Side-chain replacements in a nanobody designed against the antitoxin HicB

The target is the antitoxin HicB from an Actinomycetes bacterium, possibly a single domain of it: MKRRVWEATARQVGKFWYIQIEGVRGSTQGRSVKEIDVMVRDYISIMTETAPDSFDVNMQLLLPDDVAATLKRAGELRDIADTARKEAAAESRRAAKALRASGLTVRDIGAALGVSFQRAHQLVRG

The starting binder is a nanobody of 125 residues: QVQLVESGGGSVQAGGSLRLSCAASGQTSSLQMMGWFRQAPGKEREGVAALFLIKSRAYYADSVKGRFTVSLDNAKNTVYLQMNSLKPEDTALYYCAARESYYRWSDDTELYDYWGQGTQVTVSA

Predicted starting complex, target first:
């Protein structure tokens, strides 16, 4: 038989984490992320009259708004950097192929582009 | 919001009994726990008893186990503290407290969202 999985969310308000569990009335709280698991299992166990080790809990920690915004911006910057890296590689490939068509050796292409012989070879073939 | 009003305090001889009441009003359906704290002169407020309202599960400080009983009257939104075999060291200002989230037994006052004004219990030798 498949174990019940409860979905829970925890939000920090001051020095406490407040936890709500989907499908269970009310809420519980904890003083730390470590304590949250103990309190959620205790609360579910009491409210559903089941053993605290008879189910699983998927916990989502909801970060404060200012922290969440900062992390979201960091992710956006990473995406921009990834795109820029792909574009730079495409331009390098274009340049390497143009130099090869002009008659340069792969060794000379590496020197001209400031990359290793192996990288120049990859760029010309890609 | 929730308002809590204690009553039932007074003076009694050692060995006697008193029953404290805490009537809750306002948005009481949001409450998960109600409890009792006490503060003697010159001492920090300490937990006495608590009740998880939905399951009527009671918790007690070691110093009052076997002598005090907490109970709920759902119809009146009132929690009682029956205090038997009272001792002079039980003399204190007794506060009712309540919170909207479940937590295990703890005497940490910062866990409680709502507080009453207190009712005095005095136990003479």
């Amino acid at each position: 038989m498949k174990r019940r999985v409860w979905e829970a969310t925890a939000r920090q308000v001051g020095k406490f984490w407040y936890i709500q569990i989907e499908g269970v009335r009310g809420s519980t709280q904890g003083r730390s992320v470590k304590e949250i698991d103990v309190m959620v299992r205790d609360y579910i166990s009491i409210m559903t009259e089941t053993a605290p080790d008879s189910f699983d809990v998927n916990m989502q920690l909801l970060l404060p708004d200012d922290v969440a915004a900062t992390l979201k911006r960091a992710g956006e910057l990473r995406d921009i950097a990834d795109t820029a890296r792909k574009e730079a590689a495409a331009e390098s490939r274009r340049a390497a192929k143009a130099l090869r068509a002009s008659g340069l050796t792969v060794r000379d292409i590496g020197a001209a582009l400031g990359v290793s012989f192996q990288r120049a070879h990859q760029l010309v073939r890609g | 919001q929730v308002q809590l009003v204690e009553s039932g305090g007074g003076s009694v001889q050692a060995g006697g009994s008193l029953r404290l009441s805490c009537a809750a009003s306002g948005q009481t359906s949001s409450l998960q726990m109600m409890g009792w704290f006490r503060q003697a002169p010159g001492k920090e407020r300490e937990g006495v008893a608590a009740l998880f309202l939905i399951k009527s599960r009671a918790y007690y400080a070691d110093s009052v186990k076997g002598r005090f009983t907490v109970s709920l009257d759902n119809a009146k939104n009132t929690v009682y503290l029956q205090m038997n075999s009272l001792k002079p060291e039980d003399t204190a200002l007794y506060y009712c407290a309540a919170r909207e989230s479940y937590y295990r037994w703890s005497d940490d006052t910062e866990l409680y969202d709502y507080w009453g004004q207190g009712t005095q219990v005095t136990v003479s030798a």

The site on the target combines a helical surface, bearing E35, M39, D42, Y43, I46 and M47, with a neighbouring stretch of strand and loop from S27 to R31, near F16 and Y18. The binder's CDR2 loop lies against the I46 end of the helix, while CDR3 meets both helix and strand. Numbering is sequential along each chain and follows no antibody scheme. All structures and binding outcomes described here are computed predictions, not measurements.

The first variant combines R57F, Y102I and D108A in the binder and is predicted to bind far worse than the start. Originally, R57 rests against target I46, D108 forms a salt bridge with target R31, and Y102 pairs its backbone with target S27 and Q29 while its side chain reaches the helix. The variant cannot be placed reliably, and any of the replacements could be responsible.

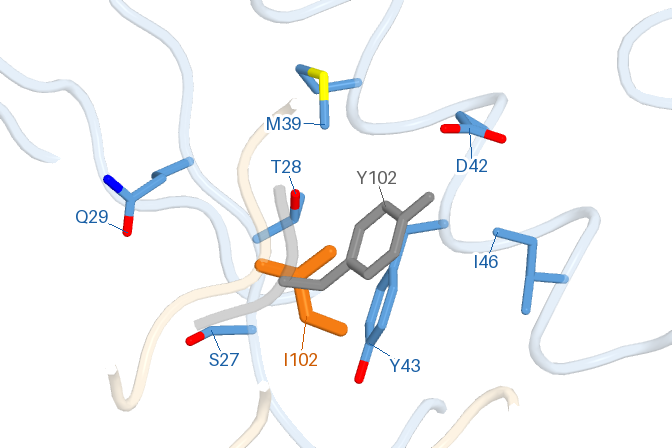
Y102I is overlaid on the earlier pose near target T28, D42, Y43 and I46, with the old side chain gray, the new one orange and target residues blue. These views use one predicted model apiece and draw its polar contacts as dashes; the text goes by what most predictions agree on, which may be fewer bonds.

With Q32G, K55R and S101P, the binder ranks far lower than the start. Its position is uncertain, so only the old contacts are known: Q32 and S101 hydrogen-bond to target Y43 and Q29 respectively, and K55 pairs with target E49. Glycine lacks the side chain for the first bond, and proline may distort the backbone beside Y102.

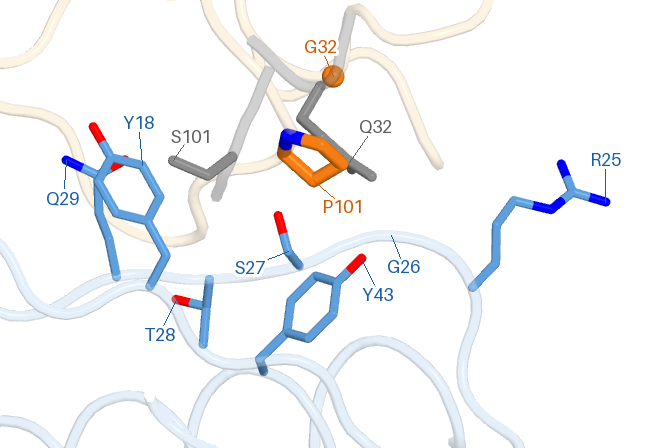
S101P and Q32G are overlaid on the earlier pose near target S27, T28, Q29 and Y43.

The predicted effect of I54V, R57L and Y102G is negative. All three original residues lie against the helix, and glycine removes the ring that spans target M39, D42, Y43 and I46. Lost packing is a plausible cause, although no dependable pose emerges to confirm it.

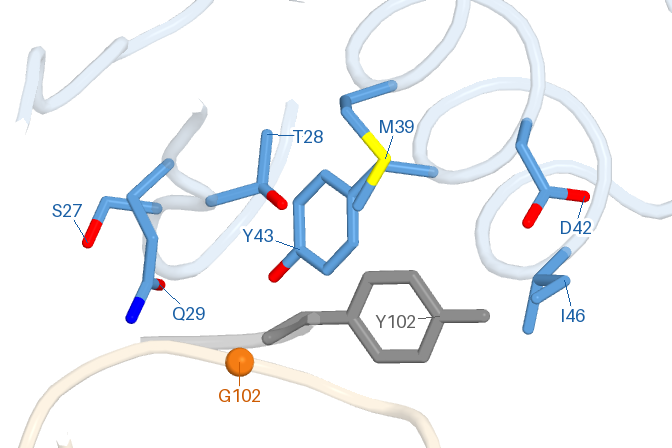
Y102G is shown with target T28, M39, D42, Y43 and I46.

A variant carrying F52L, Y102V and Y103A comes out far behind in the prediction. It removes aromatic rings along the helix, from F52 against target Y43, I46 and M47 to Y103 against target E35 and M39. The smaller side chains presumably cover less of this surface, but their placement is unresolved.

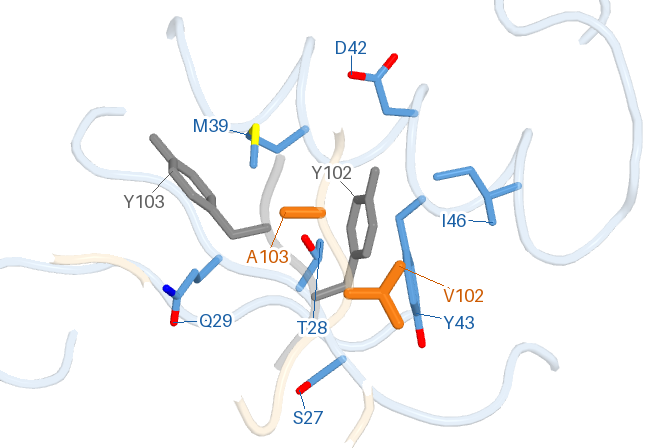
Y102V and Y103A appear beside target Q29, M39, D42 and Y43.

Pairing E100P with Y103A gives a binder that ranks lower than the start. Position 100 only grazes target S27, before and after. Y103 packs against target Q29, E35 and M39 and hydrogen-bonds to E35, whereas alanine scarcely reaches the surface, and binder R104 also loses its salt bridge to E35. New hydrogen bonds from binder Q32 and R99 apparently do not compensate.

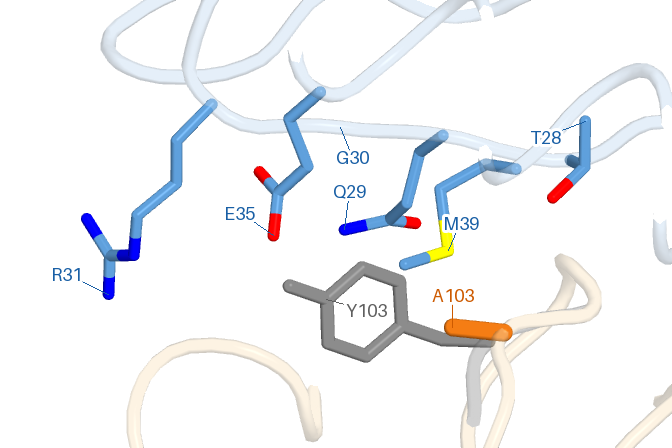
Y103A is shown with target Q29, R31, E35 and M39.

The combination of R99A, R104P and L111I is predicted to bind better and becomes the best design so far. Position 99 makes no lasting contact in either form, and I111 lies against target F16 as leucine does. P104 keeps the contact with target M39 but gives up the salt bridge to E35, which therefore seems dispensable. Nearby, binder S101 now hydrogen-bonds to target S27 and bonds to Q29 through its backbone instead of its side chain. The loop may sit more favorably, though no single replacement can be credited.

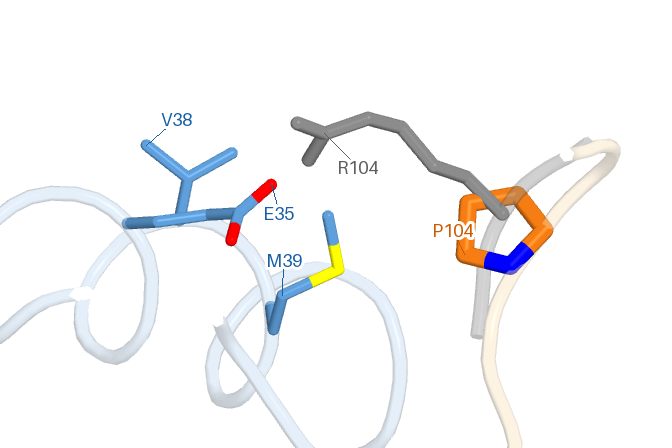
R104P is shown with target E35, V38 and M39.

Adding F52L, S101P and Y102L to this design has a strongly negative predicted effect. No reliable complex is obtained. Proline has neither the hydroxyl nor the backbone NH of serine, so it probably disrupts the bonds to target S27 and Q29, and leucine cannot reproduce the tyrosine's hydrogen bond to target D42.

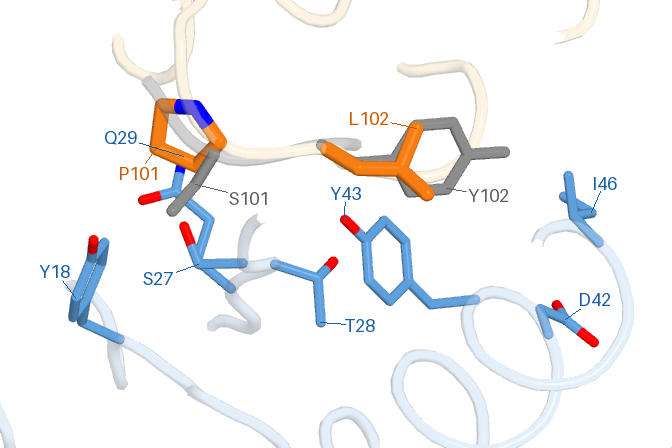
Y102L and S101P appear beside target Y18, S27, Q29, D42 and Y43.

The variant with S29T, Y103V and D108Y ranks lower than the best design so far. Binder position 29 is peripheral in both forms. V103 loses the hydrogen bonds to target R31 and E35 and only brushes M39, while Y108 trades a salt bridge with target R31 for a glancing contact. Binder S101 and Y102 also lose backbone bonds to target Q29, suggesting a wider loosening of CDR3.

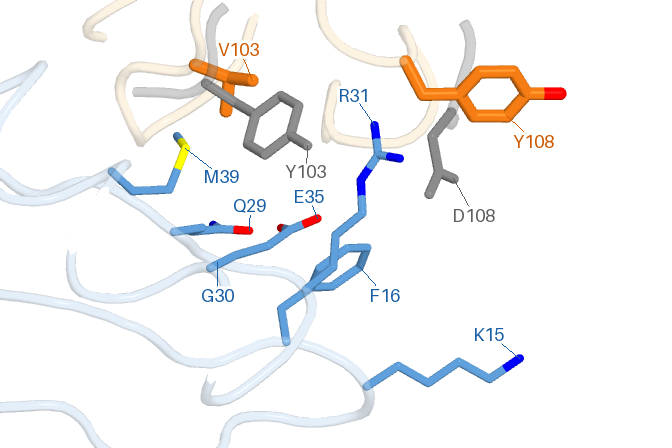
Y103V and D108Y are shown with target Q29, R31, E35 and M39.

Together, F52L, S56G and S101A come out ahead in the prediction, and all three are carried forward. A101 loses the hydrogen bond to target S27, but keeps the backbone bond to Q29 and packs against T28 as well as Y18 and Q29. Binder Y102 regains packing against target D42. L52 touches the helix more lightly than phenylalanine, and position 56 has no stable contact. A snug methyl group at 101 could explain the gain, but its effect is not isolated.

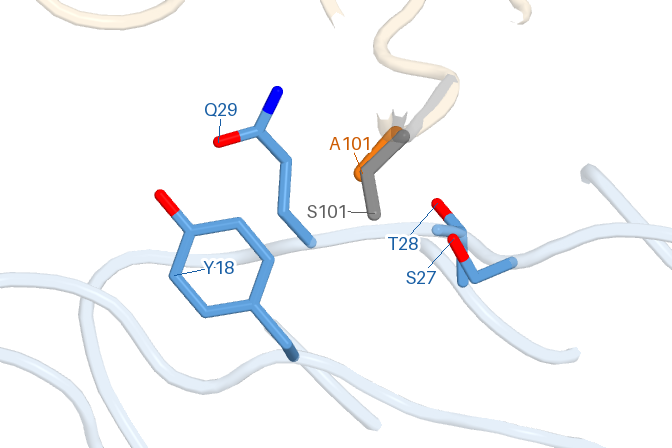
S101A is shown with target Y18, S27, T28 and Q29.

With I54P, A101V and D108T added, the updated design is predicted to bind far worse. P54 retains target M47 but leaves R25, and T108 reduces the salt bridge with target R31 to a hydrogen bond. V101 has the same neighbours as alanine, yet both it and binder I111 lose their backbone bonds to target Q29, perhaps because the branched side chain holds the loop away from the strand.

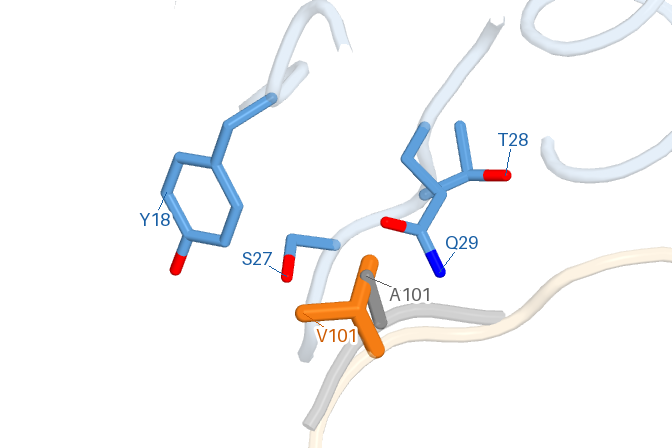
A101V appears beside target Y18, S27, T28 and Q29.

For L52I with D108E, the predicted effect is negative. I52 packs more closely against target I46 than leucine does, and the longer E108 still forms the salt bridge with target R31. The contacts do not explain this result.

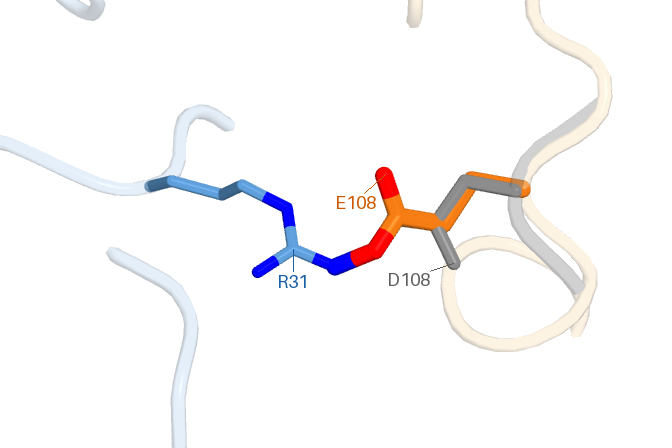
D108E is shown with target R31.

A variant bearing K55F, Y102W and D108E ranks far lower than the best design so far. Its pose is too uncertain to assign contacts. Phenylalanine cannot replace the salt bridge from K55 to target E49, and tryptophan, bulkier than tyrosine and without its hydroxyl, may fit poorly between target T28 and the helix.

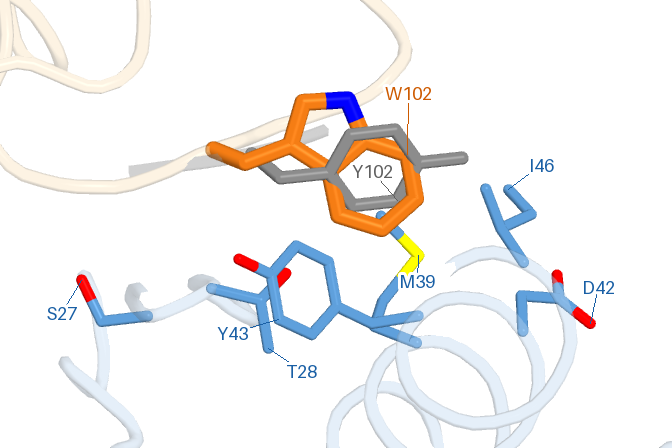
Y102W is shown with target T28, M39, D42, Y43 and I46.

Introducing P104M and S106G has a positive predicted effect, and this variant becomes the best design so far. The longer, flexible methionine keeps the contact with target M39 and extends to D42. Binder W105 now packs against target M39 too, as do L52 against target I46 and I111 against target Q29. Position 106 has no lasting contact before or after, but glycine may help the loop settle, so either replacement could contribute.

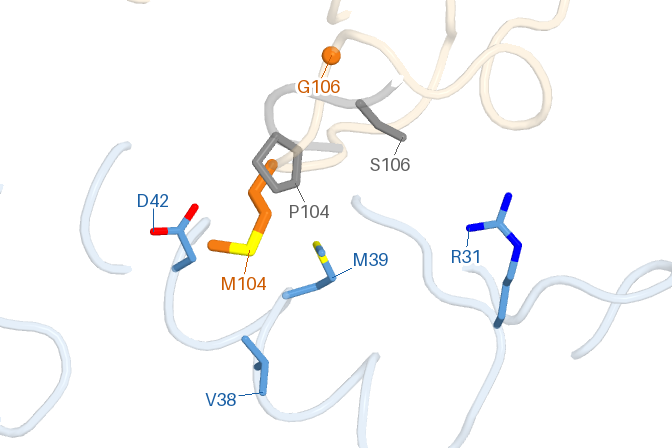
P104M and S106G appear beside target R31, V38, M39 and D42.

On this background, A101Q with D108Q comes out behind in the prediction. Q101 preserves the alanine's contacts and adds a hydrogen bond to target S27, and binder R57 gains a salt bridge with target D42. Neutral Q108, however, only hydrogen-bonds to target R31. The lost charge pair, or the cost of accommodating a longer residue at 101, may outweigh the additions.

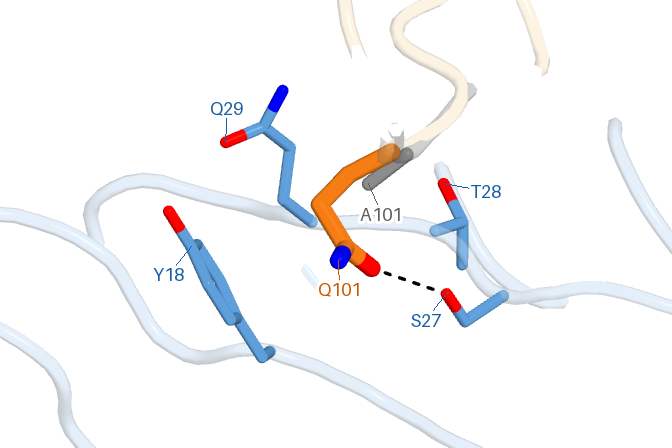
A101Q is shown with target Y18, S27, T28 and Q29.

The binder with Y102M and I111Y is predicted to bind far worse. It finds no well-defined position on the target. Methionine lacks the ring and hydroxyl that Y102 presents to the helix, and tyrosine may be too large for the place I111 occupies against target F16 and Q29.

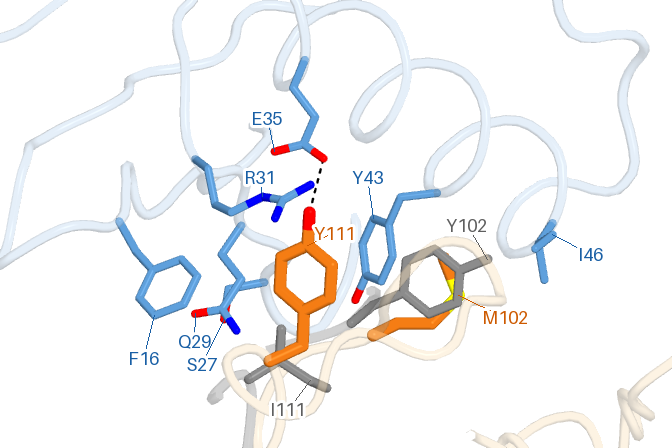
Y102M and I111Y are shown with target F16, Q29, Y43 and I46.

The variant combining K55R, Y102F and D113N ranks far lower than the best design so far. R55 keeps the lysine's contacts and adds a bond to the backbone of target M47, while N113 loses only a faint contact with target Y18. F102 retains the backbone pairing and most ring contacts, but no longer bonds to or packs against target D42. Binder W105 also leaves target M39, and I111 loses its backbone bond to target Q29. The missing hydroxyl is a likely cause, although the other replacements cannot be excluded.

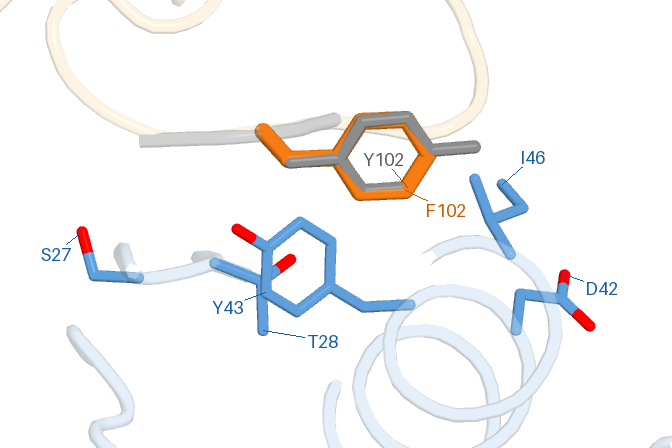
Y102F appears beside target S27, T28, D42, Y43 and I46.

The best design overall carries F52L, S56G, R99A, S101A, R104M, S106G and L111I: QVQLVESGGGSVQAGGSLRLSCAASGQTSSLQMMGWFRQAPGKEREGVAALLLIKGRAYYADSVKGRFTVSLDNAKNTVYLQMNSLKPEDTALYYCAAAEAYYMWGDDTEIYDYWGQGTQVTVSA

It ranks far higher than the start, and its interface is predicted with moderate confidence.

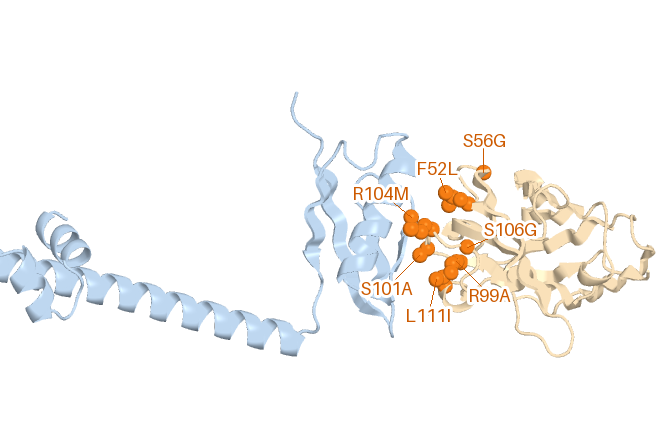
The whole final complex is shown with the target pale blue, the binder pale orange and the side chains that differ from the start as orange spheres.

Because replacements are always made in groups, preferences at single positions remain inferences. The predictions favor a CDR3 whose backbone bonds to target S27, T28 and Q29, with tyrosine at binder position 102 packing against target Y43 and I46 and hydrogen-bonding to D42. Around it they favor a small residue such as alanine at 101, tyrosine at 103 facing target E35, methionine at 104 over target M39, aspartate at 108 opposite target R31, and an aliphatic residue at 111 against target F16. In CDR2, leucine suffices at 52, while I54, K55 and R57 together cover target I46 and M47, with K55 also pairing with target E49. The changes to avoid, on these predictions, are any replacement of Y102, even by another aromatic residue, a small side chain at 103, proline or a bulkier residue at 101, and loss of the aspartate at 108.